# Substitutions in a minibinder against an RNase H-like domain protein

The target was the reverse transcriptase RNase H-like domain-containing protein from Austropuccinia psidii MF-1.

Target sequence: MNFDRVKALESLRQALTTDPLLLIPYFELPFKLYIDASGDGLGSALHQVQIINDQPVEGPICFISRLIKPTEARYGTSQIECLFLVWALEELNYFLEGCVFELISDFTTVKSLLNMKTPNRYMLRWQIAIQEYRGNITIMNQD

Starting binder sequence: PSPRKKAKLLANLAQRVERRGAPEELLAILRPYTFEELRKKRSGSDAEDQALVEEGAAKLRAYLARHPDDPNVPVIREVIRRVQ

Predicted starting complex, target first:
């Protein structure tokens, strides 16, 4: 796991329970999309590295979160991870459309979903949902 | 930046001020530009997005005039500058 990414995932968890200052984005620069699921909730943060006072500074642009619905609570871990990935991309679509971004997650399912050649009907539906973003995604799955 | 990207800056501002506990007057100005509301308009034209941005910027400028000591003044000014 890249040490900076471990810190970023921990910062996402803290930001969902605190109130950090958000950066104003530059849309010409790449974004970093962090996703994480814990307890009964799903959370995501959009970050960017900007040059501030001649130094690279990474900070959040926006946060989204939701609770897991009762009907979703019965899903297995892999299904919840796929559900959350698709949810985060759809929620942030207006923001991410036409932008380059890295997807950063400790979800083990993301890599498998993108590489799966014979998906079942649920996985296929999720593969189709993320197809729109394939040209803009770099996946950085580290734990 | 395009009118759609300018609208995204208003959405960023909306979330920022909501998280800091902004006064209801400011929240009401930014409510049409929240991430959720902009998503509902995903097929809007450049002309529609431009009009939306100009309306938001005008309301924000009026807010600054009424509330010069609001803690959000510096970030509001910066967003206005970028959407012009």
């Amino acid at each position: 796991m890249n040490f900076d990414r471990v810190k970023a995932l921990e910062s996402l968890r803290q930001a969902l329970t605190t109130d950090p200052l958000l950066l104003i984005p530059y849309f010409e620069l790449p974004f970093k999309l962090y996703i994480d699921a814990s307890g009964d909730g799903l959370g995501s943060a959009l970050h960017q590295v900007q040059i501030i006072n001649d130094q690279p500074v990474e900070g959040p642009i926006c946060f989204i979160s939701r609770l897991i619905k009762p009907t979703e609570a019965r899903y297995g871990t892999s299904q919840i991870e796929c559900l959350f990935l698709v949810w985060a991309l759809e929620e942030l679509n207006y923001f991410l459309e036409g932008c380059v971004f890295e997807l950063i997650s400790d979800f083990t399912t993301v890599k498998s979903l993108l590489n799966m050649k014979t998906p079942n009907r649920y996985m296929l539906r999720w593969q189709i949902a993320i197809q729109e973003y394939r040209g803009n995604i770099t996946i950085m799955n580290q734990d | 930046p395009s009118p759609r990207k300018k609208a995204k800056l208003l959405a960023n501002l909306a979330q920022r001020v909501e998280r800091r506990g902004a006064p209801e007057e400011l929240l009401a100005i930014l409510r049409p530009y929240t991430f959720e509301e902009l998503r509902k308009k995903r097929s809007g034209s450049d002309a529609e997005d431009q009009a939306l941005v100009e309306e938001g910027a005008a309301k924000l400028r009026a807010y600054l005039a009424r509330h010069p000591d609001d803690p959000n003044v510096p970030v509001i000014r910066e967003v206005i500058r970028r959407v012009q």

All structures and effects on binding described here were computed predictions, not laboratory measurements.

## 1. R4G

The starting design served as the current lead. Its R4, in helix 1, lay against target Y94 and formed a salt bridge with E97. With R4G, the binder was predicted to bind much like the lead. Glycine made no lasting contact, suggesting that the arginine's interactions were dispensable in this background.

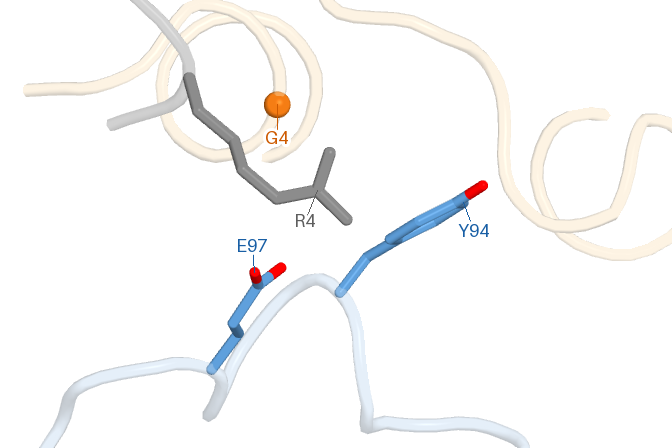
R4G beside target Y94 and E97, with the old side chain in gray, the new residue in orange and target residues in blue. Dashes in these pictures mark polar contacts in a single prediction; only those that persist from model to model count as bonds in the text.

## 2. R16I

Binder R16, in helix 1, rested on target L22 and hydrogen-bonded to its backbone. The R16I variant came out about the same in predicted binding. Isoleucine only grazed target I24, but hydrogen bonds appeared from binder K5 to the target F27 backbone and from binder R81 to target Y26, possibly compensating.

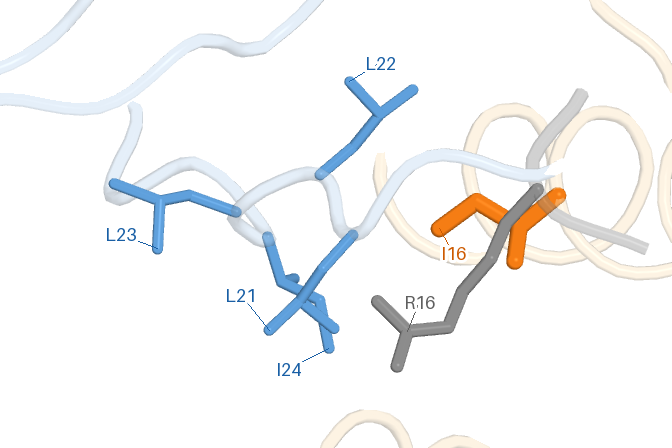
R16I near target L21, L22, L23 and I24.

## 3. D49L

Binder D49, in helix 4, only brushed target Y94. According to the structural model, D49L left binding essentially unaffected. Leucine engaged the tyrosine just as little, which probably explained the result, although binder F35 gained a contact with target C62.

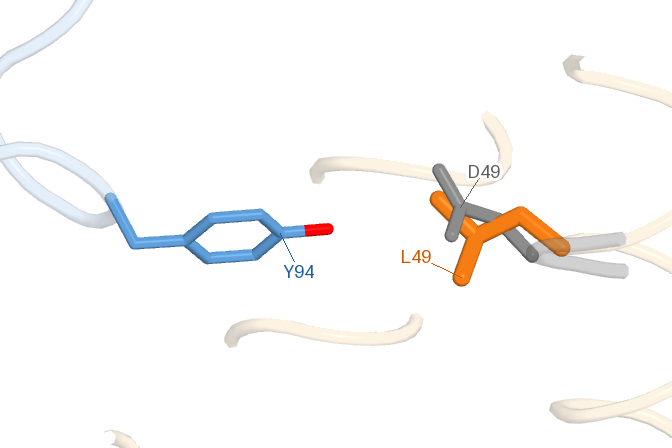
D49L beside target Y94.

## 4. F35N

Binder F35, in helix 3, sat against target E91, L92 and F95. When the binder carried F35N, its predicted affinity held roughly steady. Asparagine merely skimmed target C62, and the contacts did not explain why losing the aromatic packing cost so little.

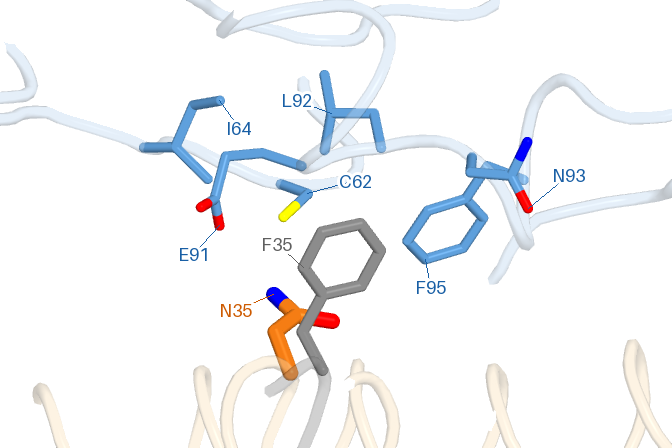
F35N among target C62, E91, L92 and F95.

## 5. R16Y

Tyrosine replaced binder R16, which contacted target L22 and its backbone. Introducing R16Y gave looser predicted binding. The model could not place this variant reliably. Since isoleucine had been tolerated, a poorly fitting rigid ring seemed a likelier cause than the lost hydrogen bond alone.

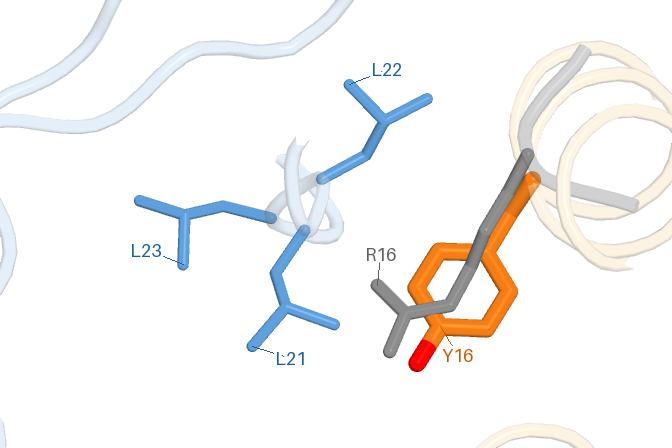
R16Y near target L21, L22 and L23.

## 6. R82M

Binder R82, in helix 5, lay across target I24 and Y26 and hydrogen-bonded to Y26 and the P25 backbone. With R82M, the target was expected to be held more weakly. No dependable binding arrangement emerged. Methionine offered length but no side-chain hydrogen-bond donor, which may have been the missing feature.

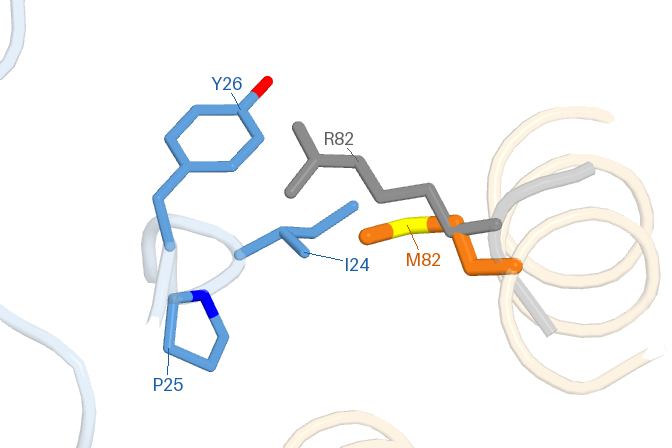
R82M beside target I24, P25 and Y26.

## 7. F35D

Aspartate replaced binder F35, removing the ring that met target E91, L92 and F95. The F35D binder was predicted to bind about as well as the current lead, still the starting design. D35 and binder A11 both came against target Y94, and binder R81 hydrogen-bonded to target Y26. These gains may have offset the missing ring.

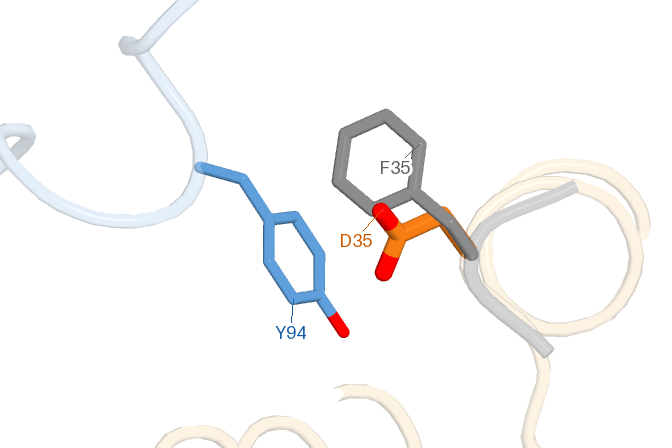
F35D beside target Y94, with the old binder superimposed on the new pose.

## 8. D49H

Histidine replaced binder D49, at the fringe of target Y94. The D49H variant was predicted to bind better and became the current lead.

H49 both pressed against target Y94 and hydrogen-bonded to it. Binder R42 gained contact with target N93, while binder R82 lost its packing against target I24 and its hydrogen bond to Y26. Given leucine's neutral result, removing the charge seemed insufficient. A polar ring probably suited tyrosine, which is both aromatic and able to hydrogen-bond.

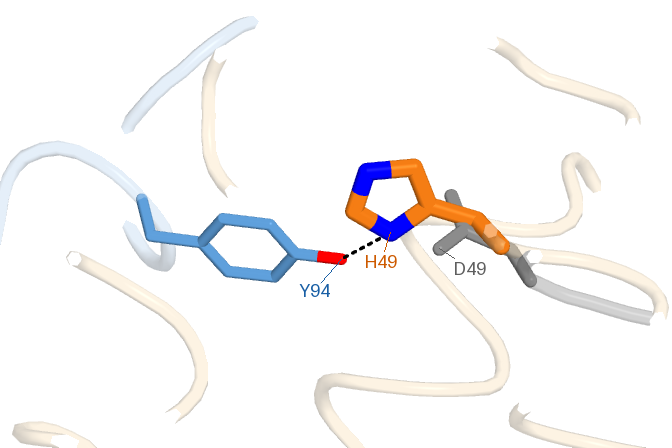
D49H beside target Y94.

## 9. R82V

In the current lead, binder R82 still hydrogen-bonded to the target P25 backbone and leaned on Y26. In the model, R82V sharply decreased binding. The binder's placement became uncertain. Short, branched valine presumably lacked arginine's reach as well as its donor groups, and may have suited the helix less.

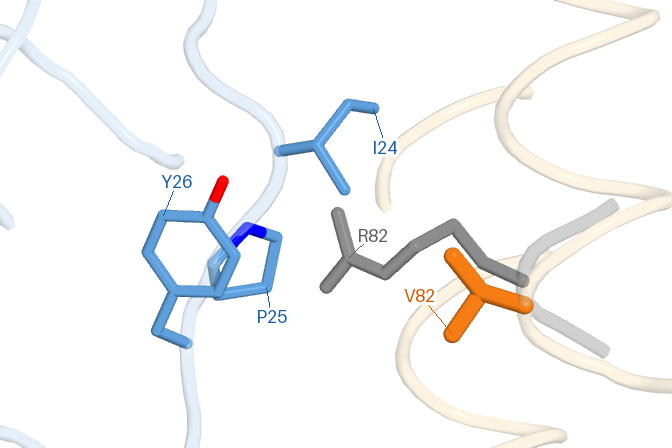
R82V near target I24, P25 and Y26.

## 10. R16W

Tryptophan replaced binder R16, the partner of target L22 and its backbone. With the binder carrying R16W, computed affinity fell steeply. No convincing complex was obtained. As with tyrosine, the likely difficulty was fitting a bulky aromatic group beside this target loop.

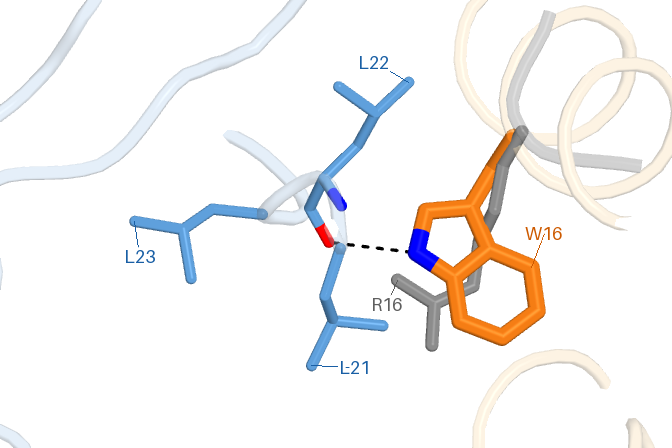
R16W near target L21, L22 and L23.

## 11. V75L

Binder V75, in helix 5, made a hydrophobic contact with target I24. Introducing V75L loosened predicted binding. Leucine still reached I24, but binder R20 lost contact with target L21. The larger side chain may have shifted how the binder sat.

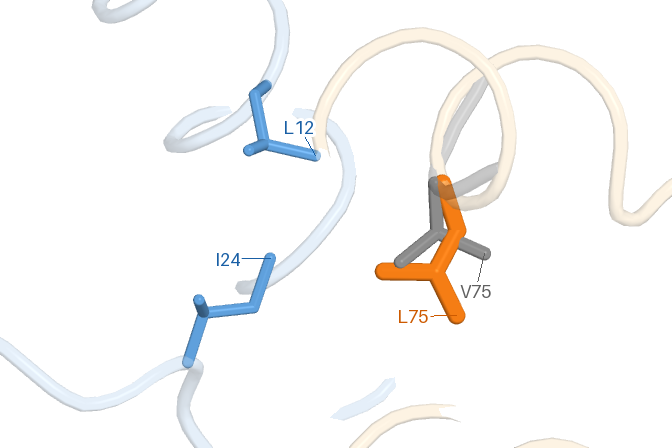
V75L with target L12 and I24, the old binder overlaid on the new pose.

## 12. E78K

Binder E78, in helix 5, also rested against target I24. With E78K, the target was expected to be held about equally tightly. Lysine kept the contact, suggesting that it relied on the side chain's hydrocarbon portion and little on charge.

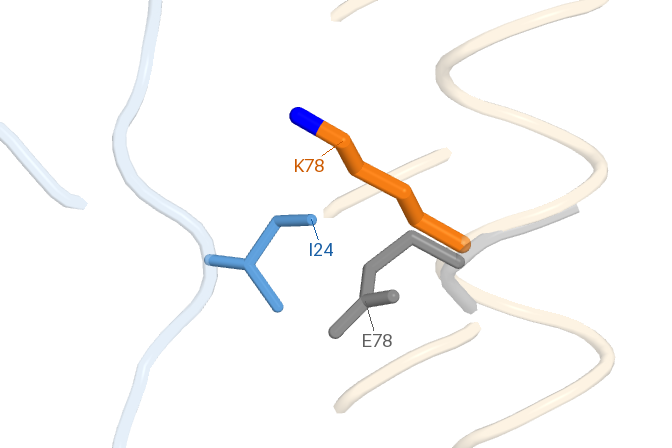
E78K beside target I24.

## 13. L9A

Binder L9, in helix 1, nestled against target P25 and F27. The L9A binder was predicted to bind far more loosely. The model found no trustworthy placement for it. Alanine was probably too small to cover the hydrophobic surface of those rings.

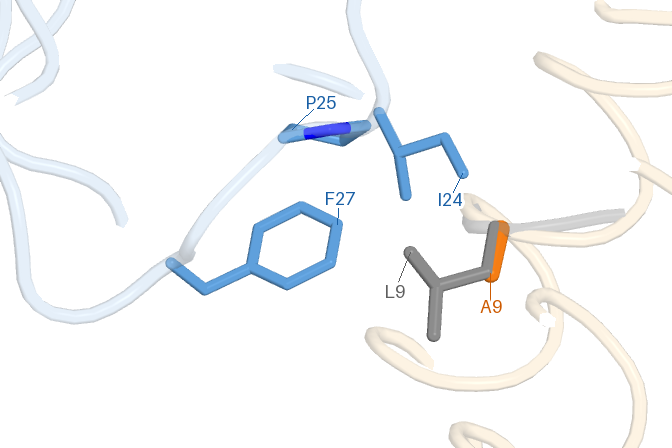
L9A near target I24, P25 and F27, with the variant superimposed on the earlier design's pose.

## 14. R82A

Alanine replaced binder R82, which engaged target Y26 and the P25 backbone. The R82A variant came out worse in predicted binding. A82 made no persistent contact, and binder R4, R20 and R39 lost their packing against target Y94, L21 and E91, respectively. Together with the methionine and valine results, this suggested that arginine's backbone hydrogen bond helped seat the whole binder.

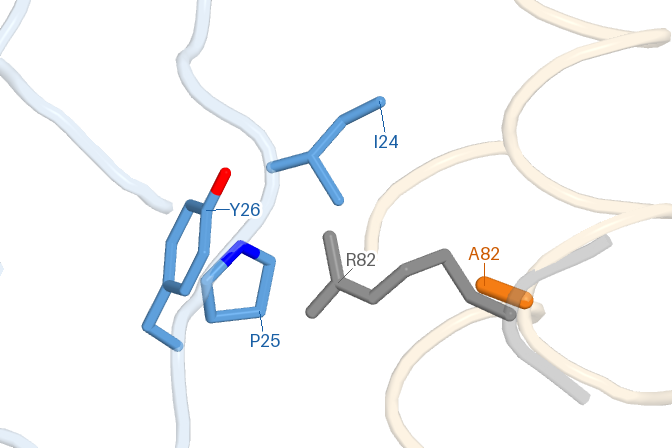
R82A near target I24, P25 and Y26.

## 15. R20V

Binder R20, in helix 1, lay against target L21. According to the model, R20V increased binding, and this variant became the current lead, retaining D49H. Valine scarcely reached L21, so the contacts did not account for the gain.

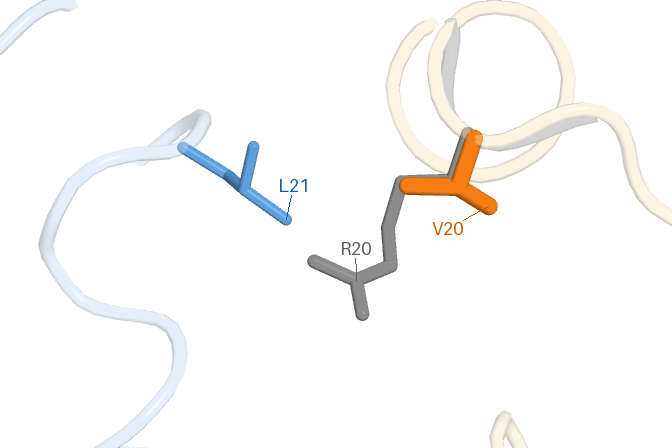
R20V beside target L21, with the old binder overlaid on the new pose.

## 16. R39Y

Binder R39, in helix 3, lay along target E91 and formed a salt bridge with it. When the binder carried R39Y, predicted affinity fell. Tyrosine only brushed target E90 and N93, and binder R42 lost its hydrogen bond and packing with N93. This acidic patch appeared to prefer a flexible, positively charged partner.

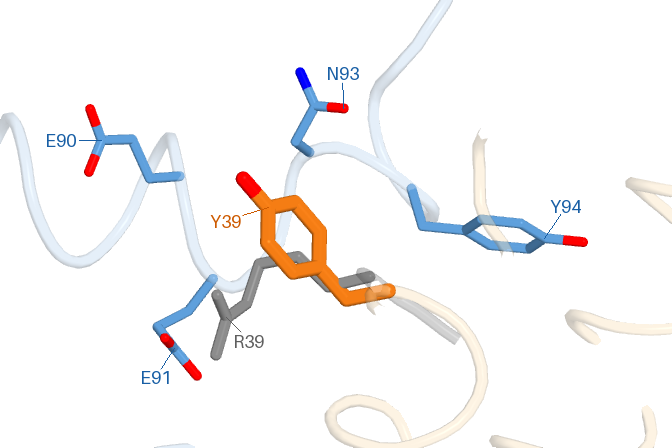
R39Y among target E90, E91, N93 and Y94.

## 17. F35P

In the current lead, binder F35 contacted target C62 and F95. Introducing F35P gave looser modelled binding. Proline only skimmed target Y94. Binder N12 lost its hydrogen bond to the target L23 backbone, and binder Q15 and R19 lost packing against target L22 and F63, respectively. Because asparagine and aspartate had been tolerated, albeit in the starting design, distortion of helix 3 by proline seemed the likeliest cause.

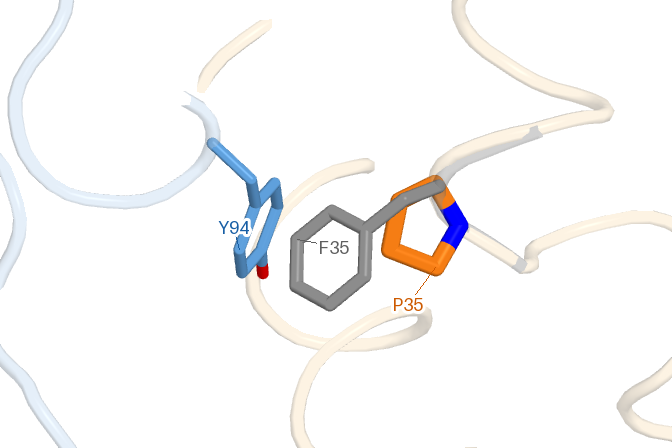
F35P near target Y94, with the old binder superimposed on the new pose.

## 18. K8A

Binder K8, in helix 1, lay among target F27, Y94 and F95 and hydrogen-bonded to the backbones of F95 and E97. With K8A, the target was expected to be held far more tightly. The substitution joined D49H and R20V in the current lead.

Alanine lost the hydrogen bonds but touched the same aromatic residues. Binder R4 gained a hydrogen bond to target N93 and a salt bridge with E97, and binder K5 gained a hydrogen bond to the target Y94 backbone. A methyl group probably fitted the aromatic cluster better than a long, charged chain, leaving neighboring residues to serve the polar groups.

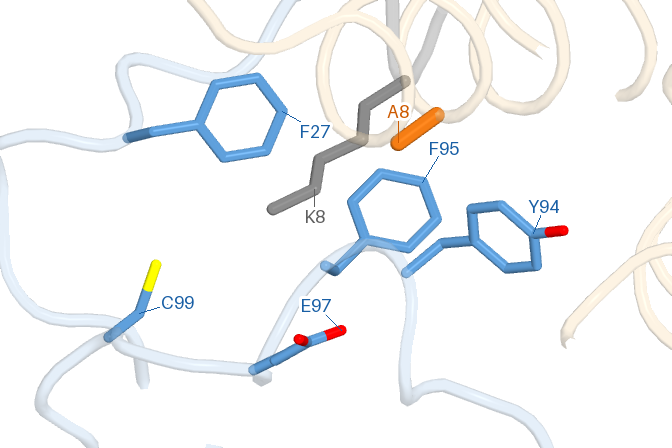
K8A among target F27, Y94, F95, E97 and C99.

## 19. R19N

Binder R19, in helix 1, formed a salt bridge with target D19, hydrogen-bonded to the A15 backbone and touched L22 and F63. The R19N binder was predicted to bind much like the current lead, which was kept. Asparagine only grazed target T18 and L22, leaving the tolerance unexplained by contacts.

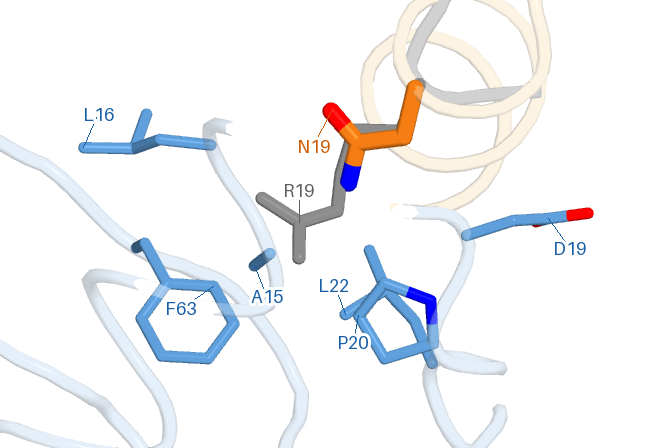
R19N near target A15, D19, L22 and F63.

## The final design and the target's preferences

The best design was variant 18, carrying K8A, R20V and D49H. It was predicted to bind far better than the starting design, with a confidently modelled interface.

Final binder sequence: PSPRKKAALLANLAQRVERVGAPEELLAILRPYTFEELRKKRSGSDAEHQALVEEGAAKLRAYLARHPDDPNVPVIREVIRRVQ

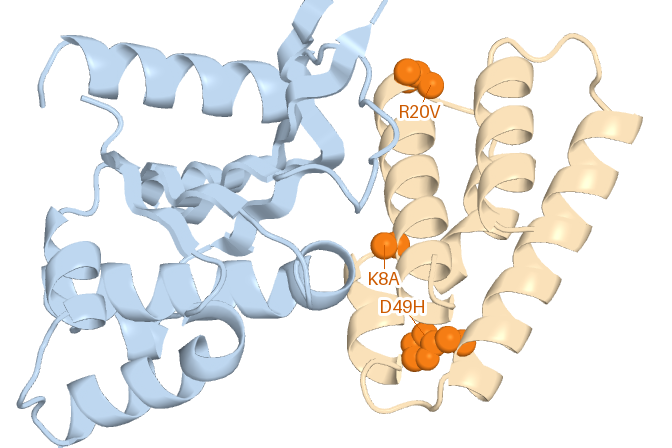
The final complex, with the target in pale blue, the binder in pale orange and the side chains changed by K8A, R20V and D49H as orange spheres.

The predictions favored a binder whose helix 1 fitted closely against the target's L21–F27 loop and the aromatic residues Y94 and F95. Binder position 8 did much better with a small alanine than with lysine, whereas position 9 appeared to need leucine's hydrophobic bulk against target P25 and F27. Binder N12 and Q15 hydrogen-bonded to the target backbone, although neither was varied.

Around that center, the predictions favored histidine at binder position 49 for target Y94, arginine at 39 for target E91, and arginine at 82 for target P25 and Y26. Valine was preferred to leucine at binder position 75 and, for unclear reasons, to arginine at 20. Binder positions 4, 19 and 78 tolerated the substitutions tried, though position 4 was tested only before K8A, so visible contacts alone did not establish importance.

The changes to avoid, by these predictions, were aromatic residues at binder position 16, proline at 35, truncation of L9, enlargement of V75 to leucine, and replacement of R39 or R82 with the uncharged side chains tried.